# Reshaping a nanobody against an addiction module antitoxin

The target is an addiction module antitoxin from Pseudomonadota.

Target sequence: MKLIWRPEAVEDATTILDYVADRNRDAAERLSTSIAACADRLADHPFMYRPGRADGTREAVVHPNYLLIYRVVPGMIEIVNVVHARRDYP

Starting nanobody: DVQLVESGGGLVQAGGSLRLSCAASGFTFSNYNMYWGRQAPGKGREWVSGIDPDGDITYYASSVKGRFTISRDNAKNTLYLQMNNLKPEDTALYYCATLNSRSSGGRILRLYWGQGTQVTVSS

The two are predicted to dock like this:
Amino acid sequence: MKLIWRPEAVEDATTILDYVADRNRDAAERLSTSIAACADRLADHPFMYRPGRADGTREAVVHPNYLLIYRVVPGMIEIVNVVHARRDYP
Amino acid sequence: DVQLVESGGGLVQAGGSLRLSCAASGFTFSNYNMYWGRQAPGKGREWVSGIDPDGDITYYASSVKGRFTISRDNAKNTLYLQMNNLKPEDTALYYCATLNSRSSGGRILRLYWGQGTQVTVSS
């Protein structure tokens, strides 16, 4: 399946990684790797993760504190946001 | 090496139009999502528009929707932004970007962007 990132999700990921890198560069690189690996798995296993809180979305755990919010649509996976599990997700 | 080179910026009167180009090299352009972003003086970067590898799916910030059109020519490895009905608040350094999940031998998420092209809209 195609994997696509909405610009909002790119901005989310960049903001999170900059925040983490400012405190611990090695942690930011590990998180970056985890996000990329999770996104790659979604192309093969689009329904392996739980439904999200917003209708039509699903959430994949990339780190205890961070989620990828995504949608499965015909022929593709759309990454909609990257959120902090405790703060940014209603 | 990933290289992104923007061009087409300049000074234009409000209501005018510009077409930006972004020449890409160092990666397989047709496999990647591409984005336009901008940065006004003294402000953070904001996204403007995005397009999928095939050009089928496009995204726009609400502030530019209906005025800006993103497109790509995969045969020429070039990304475009047609900007119509320009406003003074569109004044910014415009840059193209791509999200690459690969760097030196590893699979990491990395955002690449060019140096940008200046757009100045006078009232």

All structures and outcomes here are computed predictions, untested by experiment.

## The CDR2 edge and neighbouring contacts

Trial 1. Is the binder predicted to bind better with Y59F? Binder Tyr59 lies against target Ile4, Arg6, Pro7 and Glu78, hydrogen bonding to the last.

Result: No, about the same, so the starting design remains the running best. Phe59 keeps those neighbours without the bond, while binder Asn33 gains a bond to the backbone of target Leu3. The hydroxyl seems dispensable.

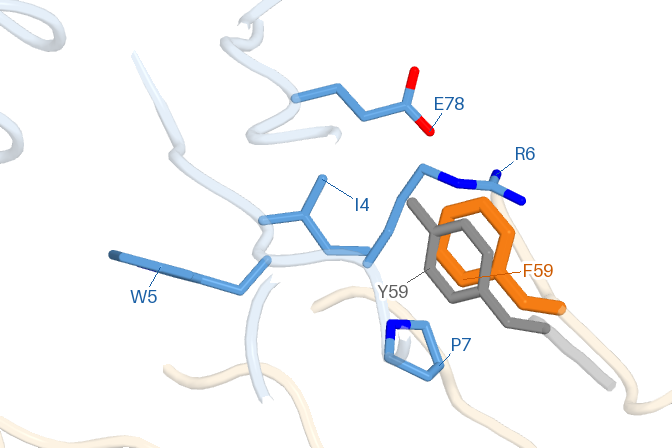
Y59F beside target Ile4, Arg6, Pro7 and Glu78, with the old side chain gray, the new one orange and target residues blue. These views use one predicted model apiece and draw its polar contacts as dashes; only those that persist from model to model count as bonds in the text.

Trial 2. Does Y35V/D54P/L109K raise predicted affinity? Binder Tyr35 hydrogen bonds to the backbone of target Trp5 and touches Pro7 and Val10. Binder Asp54 forms a salt bridge with target Lys2. Binder Leu109 rests on target Trp5 and Ile35, its backbone bonding to Ser32.

Result: No, predicted affinity falls, and the binder cannot be placed reliably. Losing a hydrogen bond, losing a salt bridge or putting a charge on a hydrophobic patch could each be responsible.

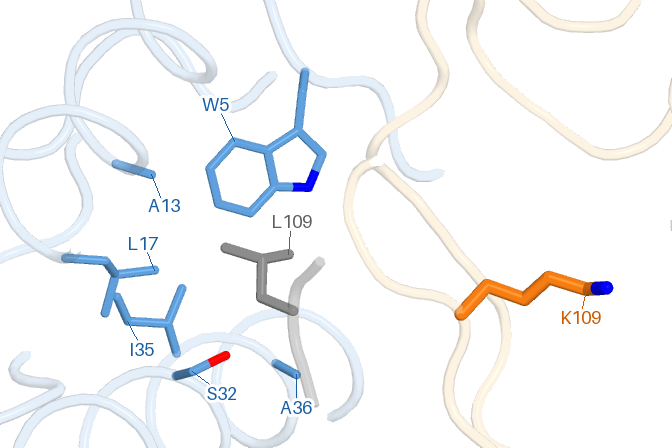
L109K laid onto the earlier pose, near target Trp5, Leu17, Ser32 and Ile35.

Trial 3. Is D52E harmful or helpful? Binder Asp52 forms a salt bridge with target Lys2 and touches Ile4.

Result: Harmful, by prediction, with no dependable binding geometry. Glutamate keeps the charge, so its extra length may be the problem.

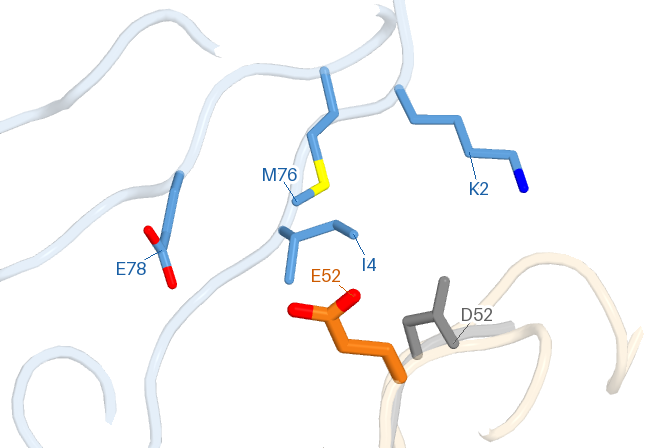
D52E beside target Lys2, Ile4 and Met76.

Trial 4. Is binding expected to improve with Y35P/G50E/I57D? Binder Tyr35 holds target Trp5, Pro7 and Val10, binder Gly50 grazes target Pro7, and binder Ile57 meets target Ile4 and Met76.

Result: No, it is predicted to be far worse, and the placement is uncertain. Proline removes the tyrosine ring and may distort its strand, while two new acids would face largely nonpolar surface. Their effects cannot be separated.

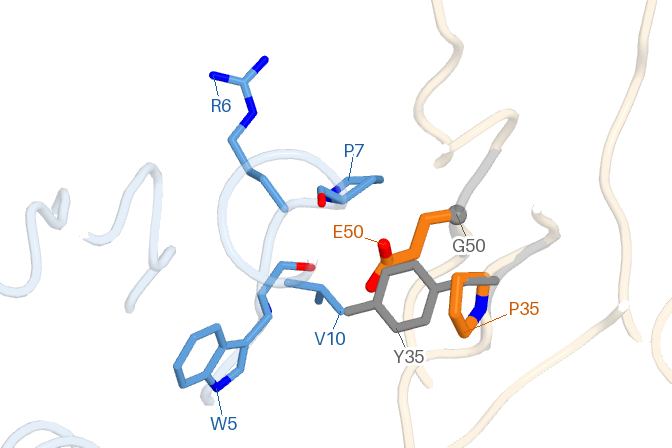
Y35P/G50E laid onto the earlier pose, near target Trp5, Arg6, Pro7 and Val10.

## CDR3 and the surface around target Trp5

Trial 5. Does S101D bring a computed gain in affinity? Binder Ser101 only brushes target Ala36.

Result: No, computed affinity is essentially unchanged. Asp101 finds no lasting partner, which probably leaves its charge little to do.

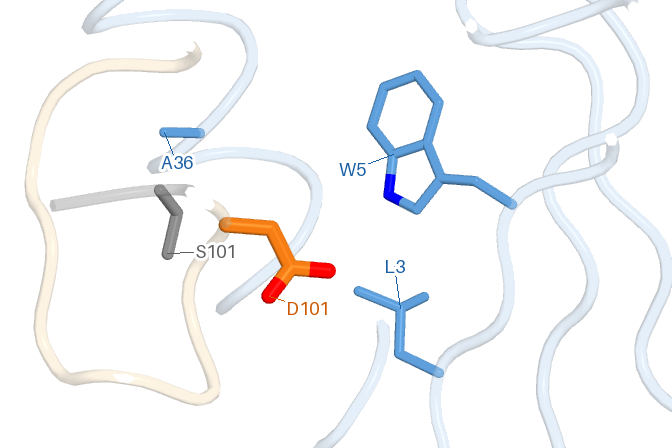
S101D near target Leu3, Trp5 and Ala36.

Trial 6. Does Y35L/Y59L/L109Y harm or help? Binder Tyr35 and Tyr59 flank target Pro7, bonding to the Trp5 backbone and Glu78 respectively. Binder Leu109 covers target Trp5 and Ile35.

Result: It is predicted to harm, and the new contacts are uncertain. Leucines cannot supply the tyrosines' hydrogen bonds, and Tyr109 may be too bulky, but no single mutation can be blamed.

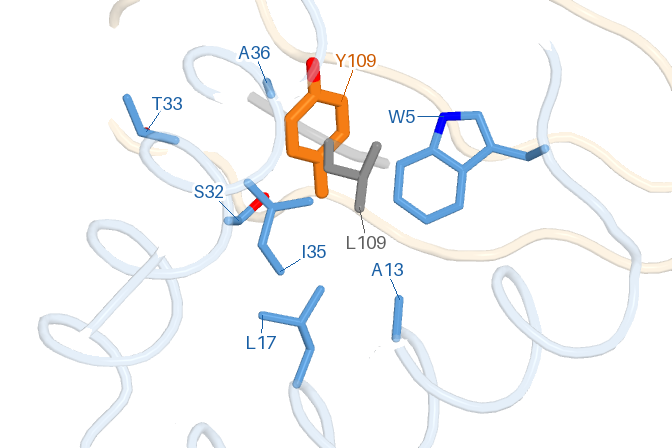
L109Y near target Trp5, Leu17, Ser32 and Ile35.

Trial 7. Does modelled binding improve with D52L? This replaces the binder aspartate beside target Lys2 and Ile4.

Result: No, modelled binding is worse, without a settled pose. Since both leucine and glutamate fall short, the site seems to prefer a short, polar side chain.

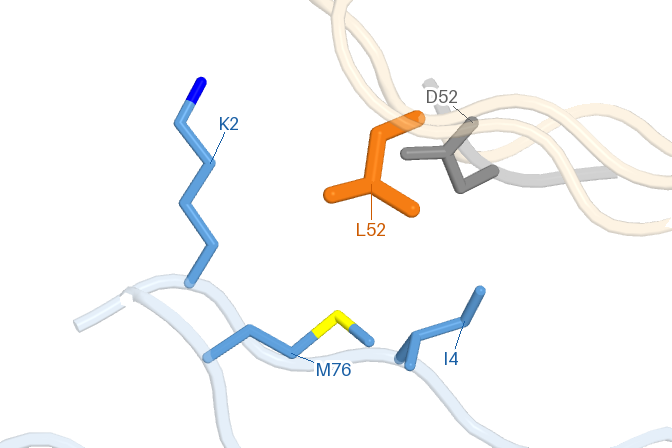
D52L beside target Lys2, Ile4 and Met76.

Trial 8. Is L109G predicted to increase affinity? The side chain of binder Leu109 sits against target Trp5 and Ile35.

Result: No, it reduces predicted affinity and leaves the docking unclear. Glycine probably uncovers the hydrophobic patch and loosens the loop.

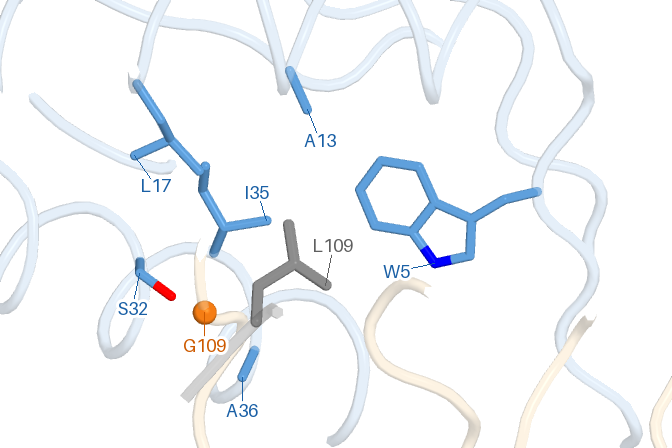
L109G near target Trp5, Ser32 and Ile35.

Trial 9. Is I108S harmful or helpful? Binder Ile108 skims target Glu29, Ser32 and Thr33.

Result: Helpful, the prediction suggests, and I108S enters the running best. Ser108 settles against target Ser32. A small polar residue plausibly suits this polar stretch of helix better than isoleucine.

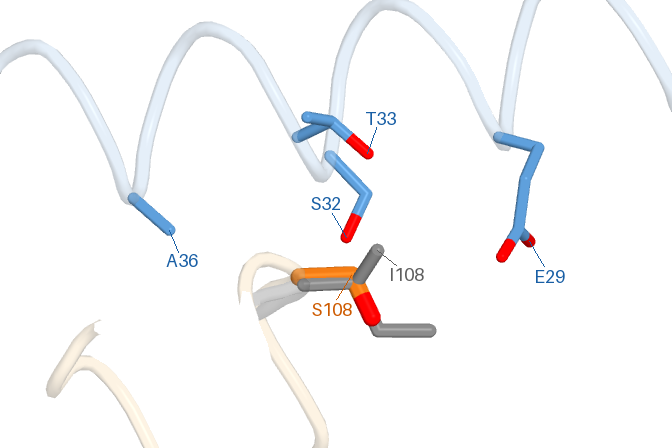
I108S beside target Glu29, Ser32 and Thr33.

Trial 10. Is tighter binding predicted with L99F? Binder Leu99 contacts target Trp5 and Val10.

Result: No, about the same, and leucine stays. Phe99 touches the same pair, suggesting that either hydrophobic side chain suffices.

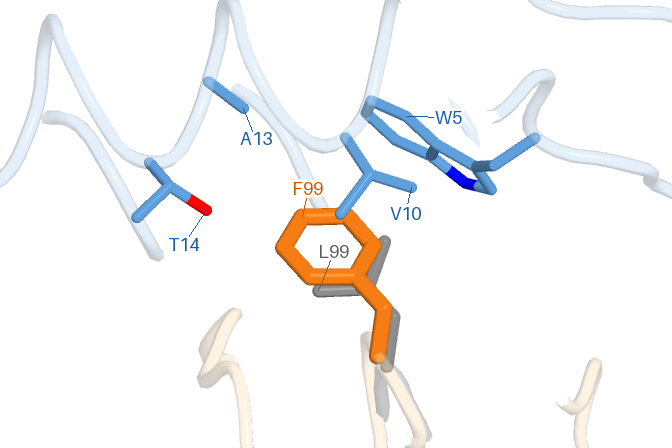
L99F beside target Trp5, Val10 and Ala13.

## The target's strands and the surrounding binder loops

Trial 11. Does I57W raise computed affinity? Binder Ile57 leans on target Ile4 and Met76.

Result: Yes, computed affinity improves, and I57W joins the running best. Trp57 keeps both contacts, reaches target Arg6 and hydrogen bonds to Glu78, taking over roles from binder Tyr59. Elsewhere, binder Asn33 bonds to the target Leu3 backbone, and binder Trp47 to target Glu11. The broader ring and these adjustments may both contribute.

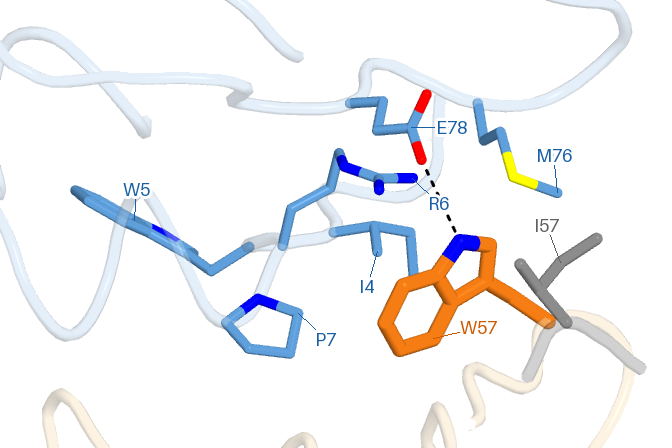
I57W beside target Ile4, Arg6, Met76 and Glu78.

Trial 12. Does N33G/W57I/L99F harm or help? Binder Asn33 bonds to the target Leu3 backbone, binder Trp57 spans target Ile4, Arg6, Met76 and Glu78, and binder Leu99 meets target Trp5 and Val10.

Result: It helps, by prediction, and all three mutations carry forward. Gly33 and Ile57 make only faint contact, while Phe99 keeps leucine's partners. Binder Asp52 and Pro53 now lie against target Met76, although binder Asp52 and Asp56 lose salt bridges to target Lys2. Less bulk may let CDR2 settle differently on the strands.

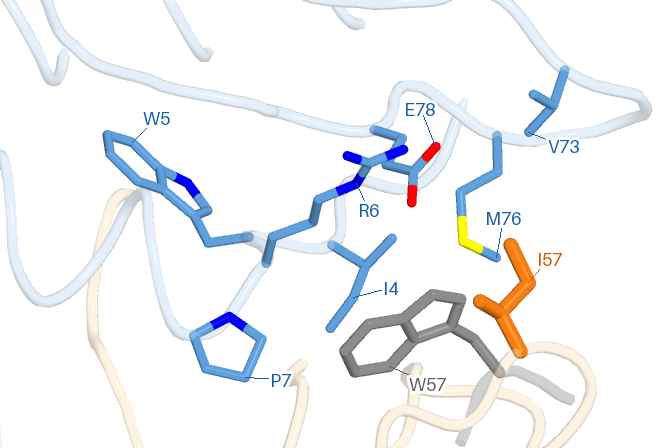
W57I near target Ile4, Val73 and Met76.

Trial 13. Is the binder expected to bind better with S103R? Binder Ser103 hydrogen bonds to target Asp40.

Result: No, about the same, and serine stays. Arg103 makes no steady contact, despite the opposite charge on target Asp40. Binder Leu109 replaces Ser101 against target Trp5, perhaps offsetting the loss.

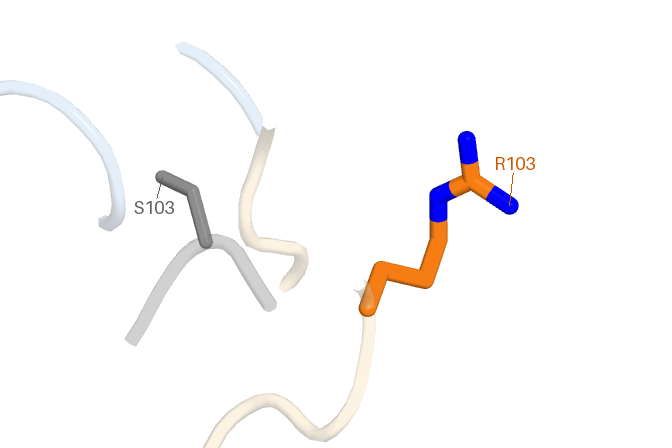
S103R with the old binder laid onto the new pose and no target residue near enough to draw.

Trial 14. Does I51V increase predicted affinity? Binder Ile51 has only glancing contact with target Ile4.

Result: No, predicted affinity drops sharply. Val51 makes the same slight contact, so the contacts do not explain the drop. Isoleucine might support CDR2 from within.

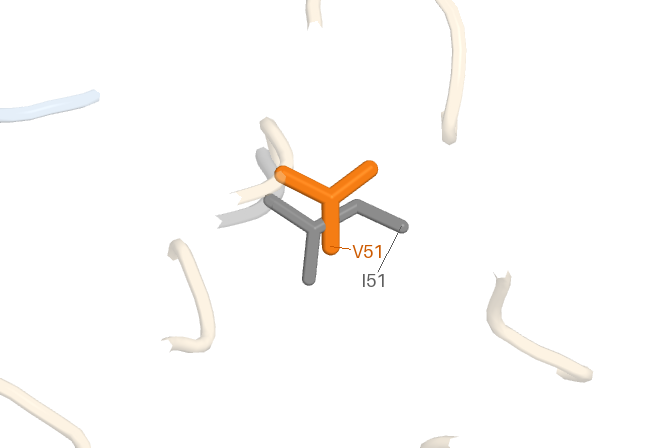
I51V, with no target residue close enough to show.

Trial 15. Is F99L harmful or helpful? Binder Phe99 rests on target Trp5 and Val10.

Result: Neither, by prediction, and phenylalanine stays. Leu99 keeps both partners. This variant differs from the trial 9 design only by N33G, which points to Gly33 as the likely source of the gain since then.

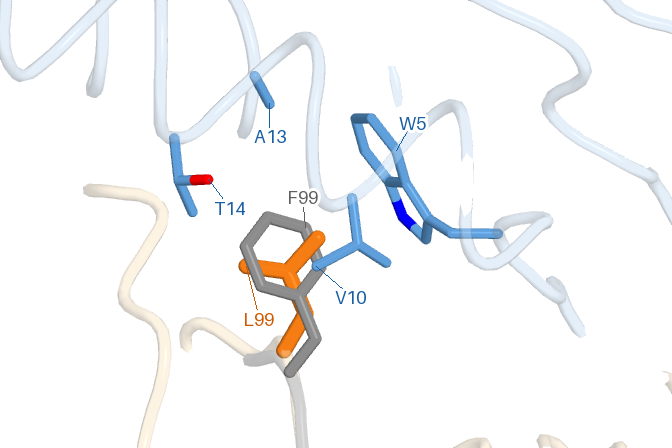
F99L beside target Trp5, Val10 and Ala13.

Trial 16. Does computed binding improve with Y35G? Binder Tyr35 bonds to the target Trp5 backbone and nestles against Pro7 and Val10.

Result: No, computed binding is far worse, with no trustworthy placement. Losing ring and hydroxyl together probably removes an anchor, consistent with every earlier variant that replaces this tyrosine.

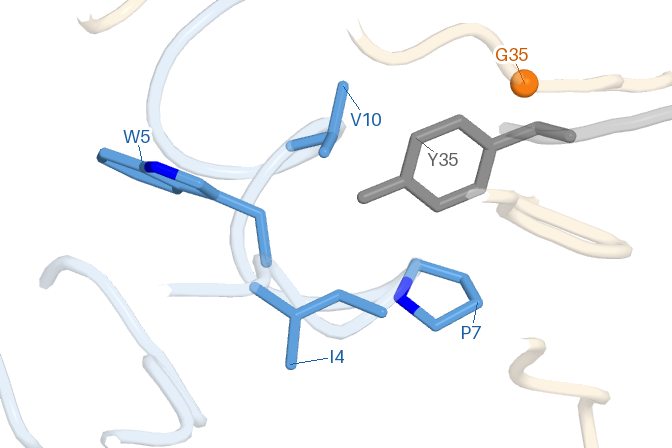
Y35G near target Trp5, Pro7 and Val10.

Trial 17. Does P53E bring a predicted gain in affinity? Binder Pro53 fits against target Lys2, Ile4 and Met76.

Result: No, it greatly reduces predicted affinity. Glu53 merely grazes target Leu3. Binder Asp52 and Asp56 regain salt bridges to target Lys2, but Asp52 leaves target Met76, and binder Arg102 loses its bridge to target Asp40. Proline's rigidity and nonpolar fit may matter more than the recovered charge pairs.

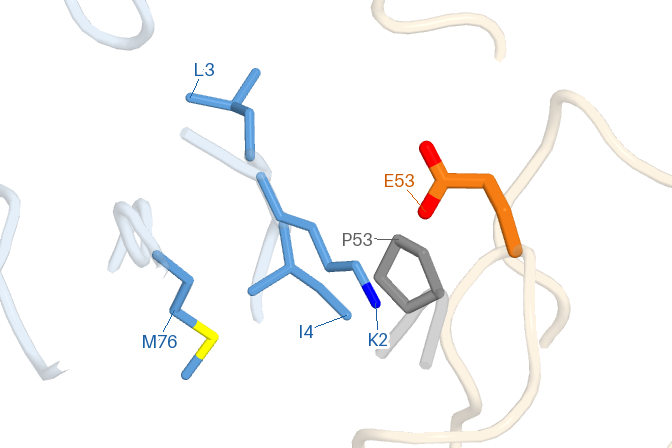
P53E beside target Lys2, Leu3, Ile4 and Met76.

Trial 18. Is G106K harmful or helpful? Binder Gly106 has no persistent contact with the target.

Result: Helpful, according to the prediction, and it joins the running best. Lys106 has no steady partner either. However, binder Phe99 reaches target Ala13, binder Ser108 bonds to target Ser32, and binder Leu109 returns to target Trp5. Binder Ser101 and Ser103 lose their bonds to target Trp5 and Asp40. The benefit may be indirect, through a reshaped CDR3.

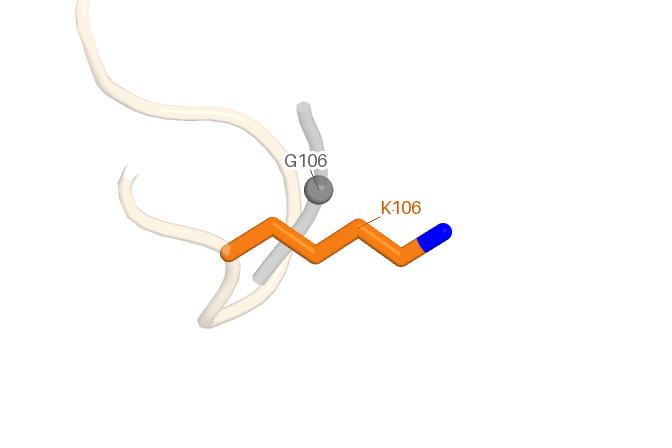
G106K, with no target residue within drawing range.

## The interface as a whole

The overall best design carries N33G/L99F/G106K/I108S and is predicted to bind far better than the start, with a confidently modelled interface.

Final sequence: DVQLVESGGGLVQAGGSLRLSCAASGFTFSNYGMYWGRQAPGKGREWVSGIDPDGDITYYASSVKGRFTISRDNAKNTLYLQMNNLKPEDTALYYCATFNSRSSGKRSLRLYWGQGTQVTVSS

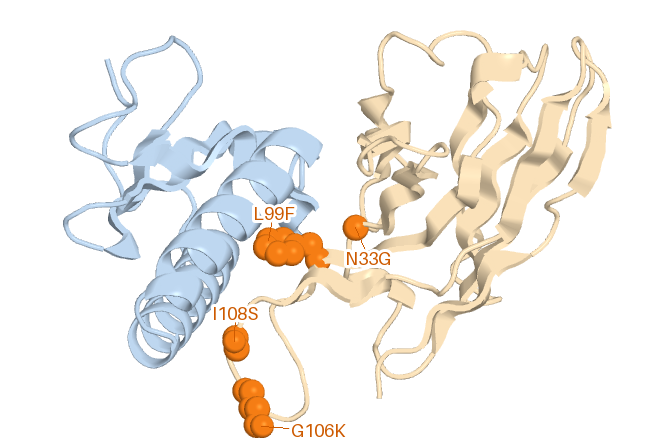
The final complex, with the target pale blue, the binder pale orange and side chains that differ from the start as orange spheres.

What does this target want from a binder? The predictions favor a tyrosine at binder position 35, bonding to the target Trp5 backbone beside Pro7 and Val10. They also favor hydrophobic cover for target Trp5, supplied by binder Leu109 and either leucine or phenylalanine at 99. Against target Lys2, Ile4 and Met76, they favor a compact CDR2 with Asp52 and Pro53, and Ile51 preserved behind them. Binder Asp54 supplies a salt bridge, though it is never tested alone, and position 59 accepts tyrosine or phenylalanine in the starting design.

Around this core, the predictions favor glycine at binder position 33, a small polar serine at 108 and lysine over glycine at 106. They argue against stripping the side chains from 35 or 109, making 52 longer or hydrophobic, shortening Ile51, or trading Pro53 for an acid.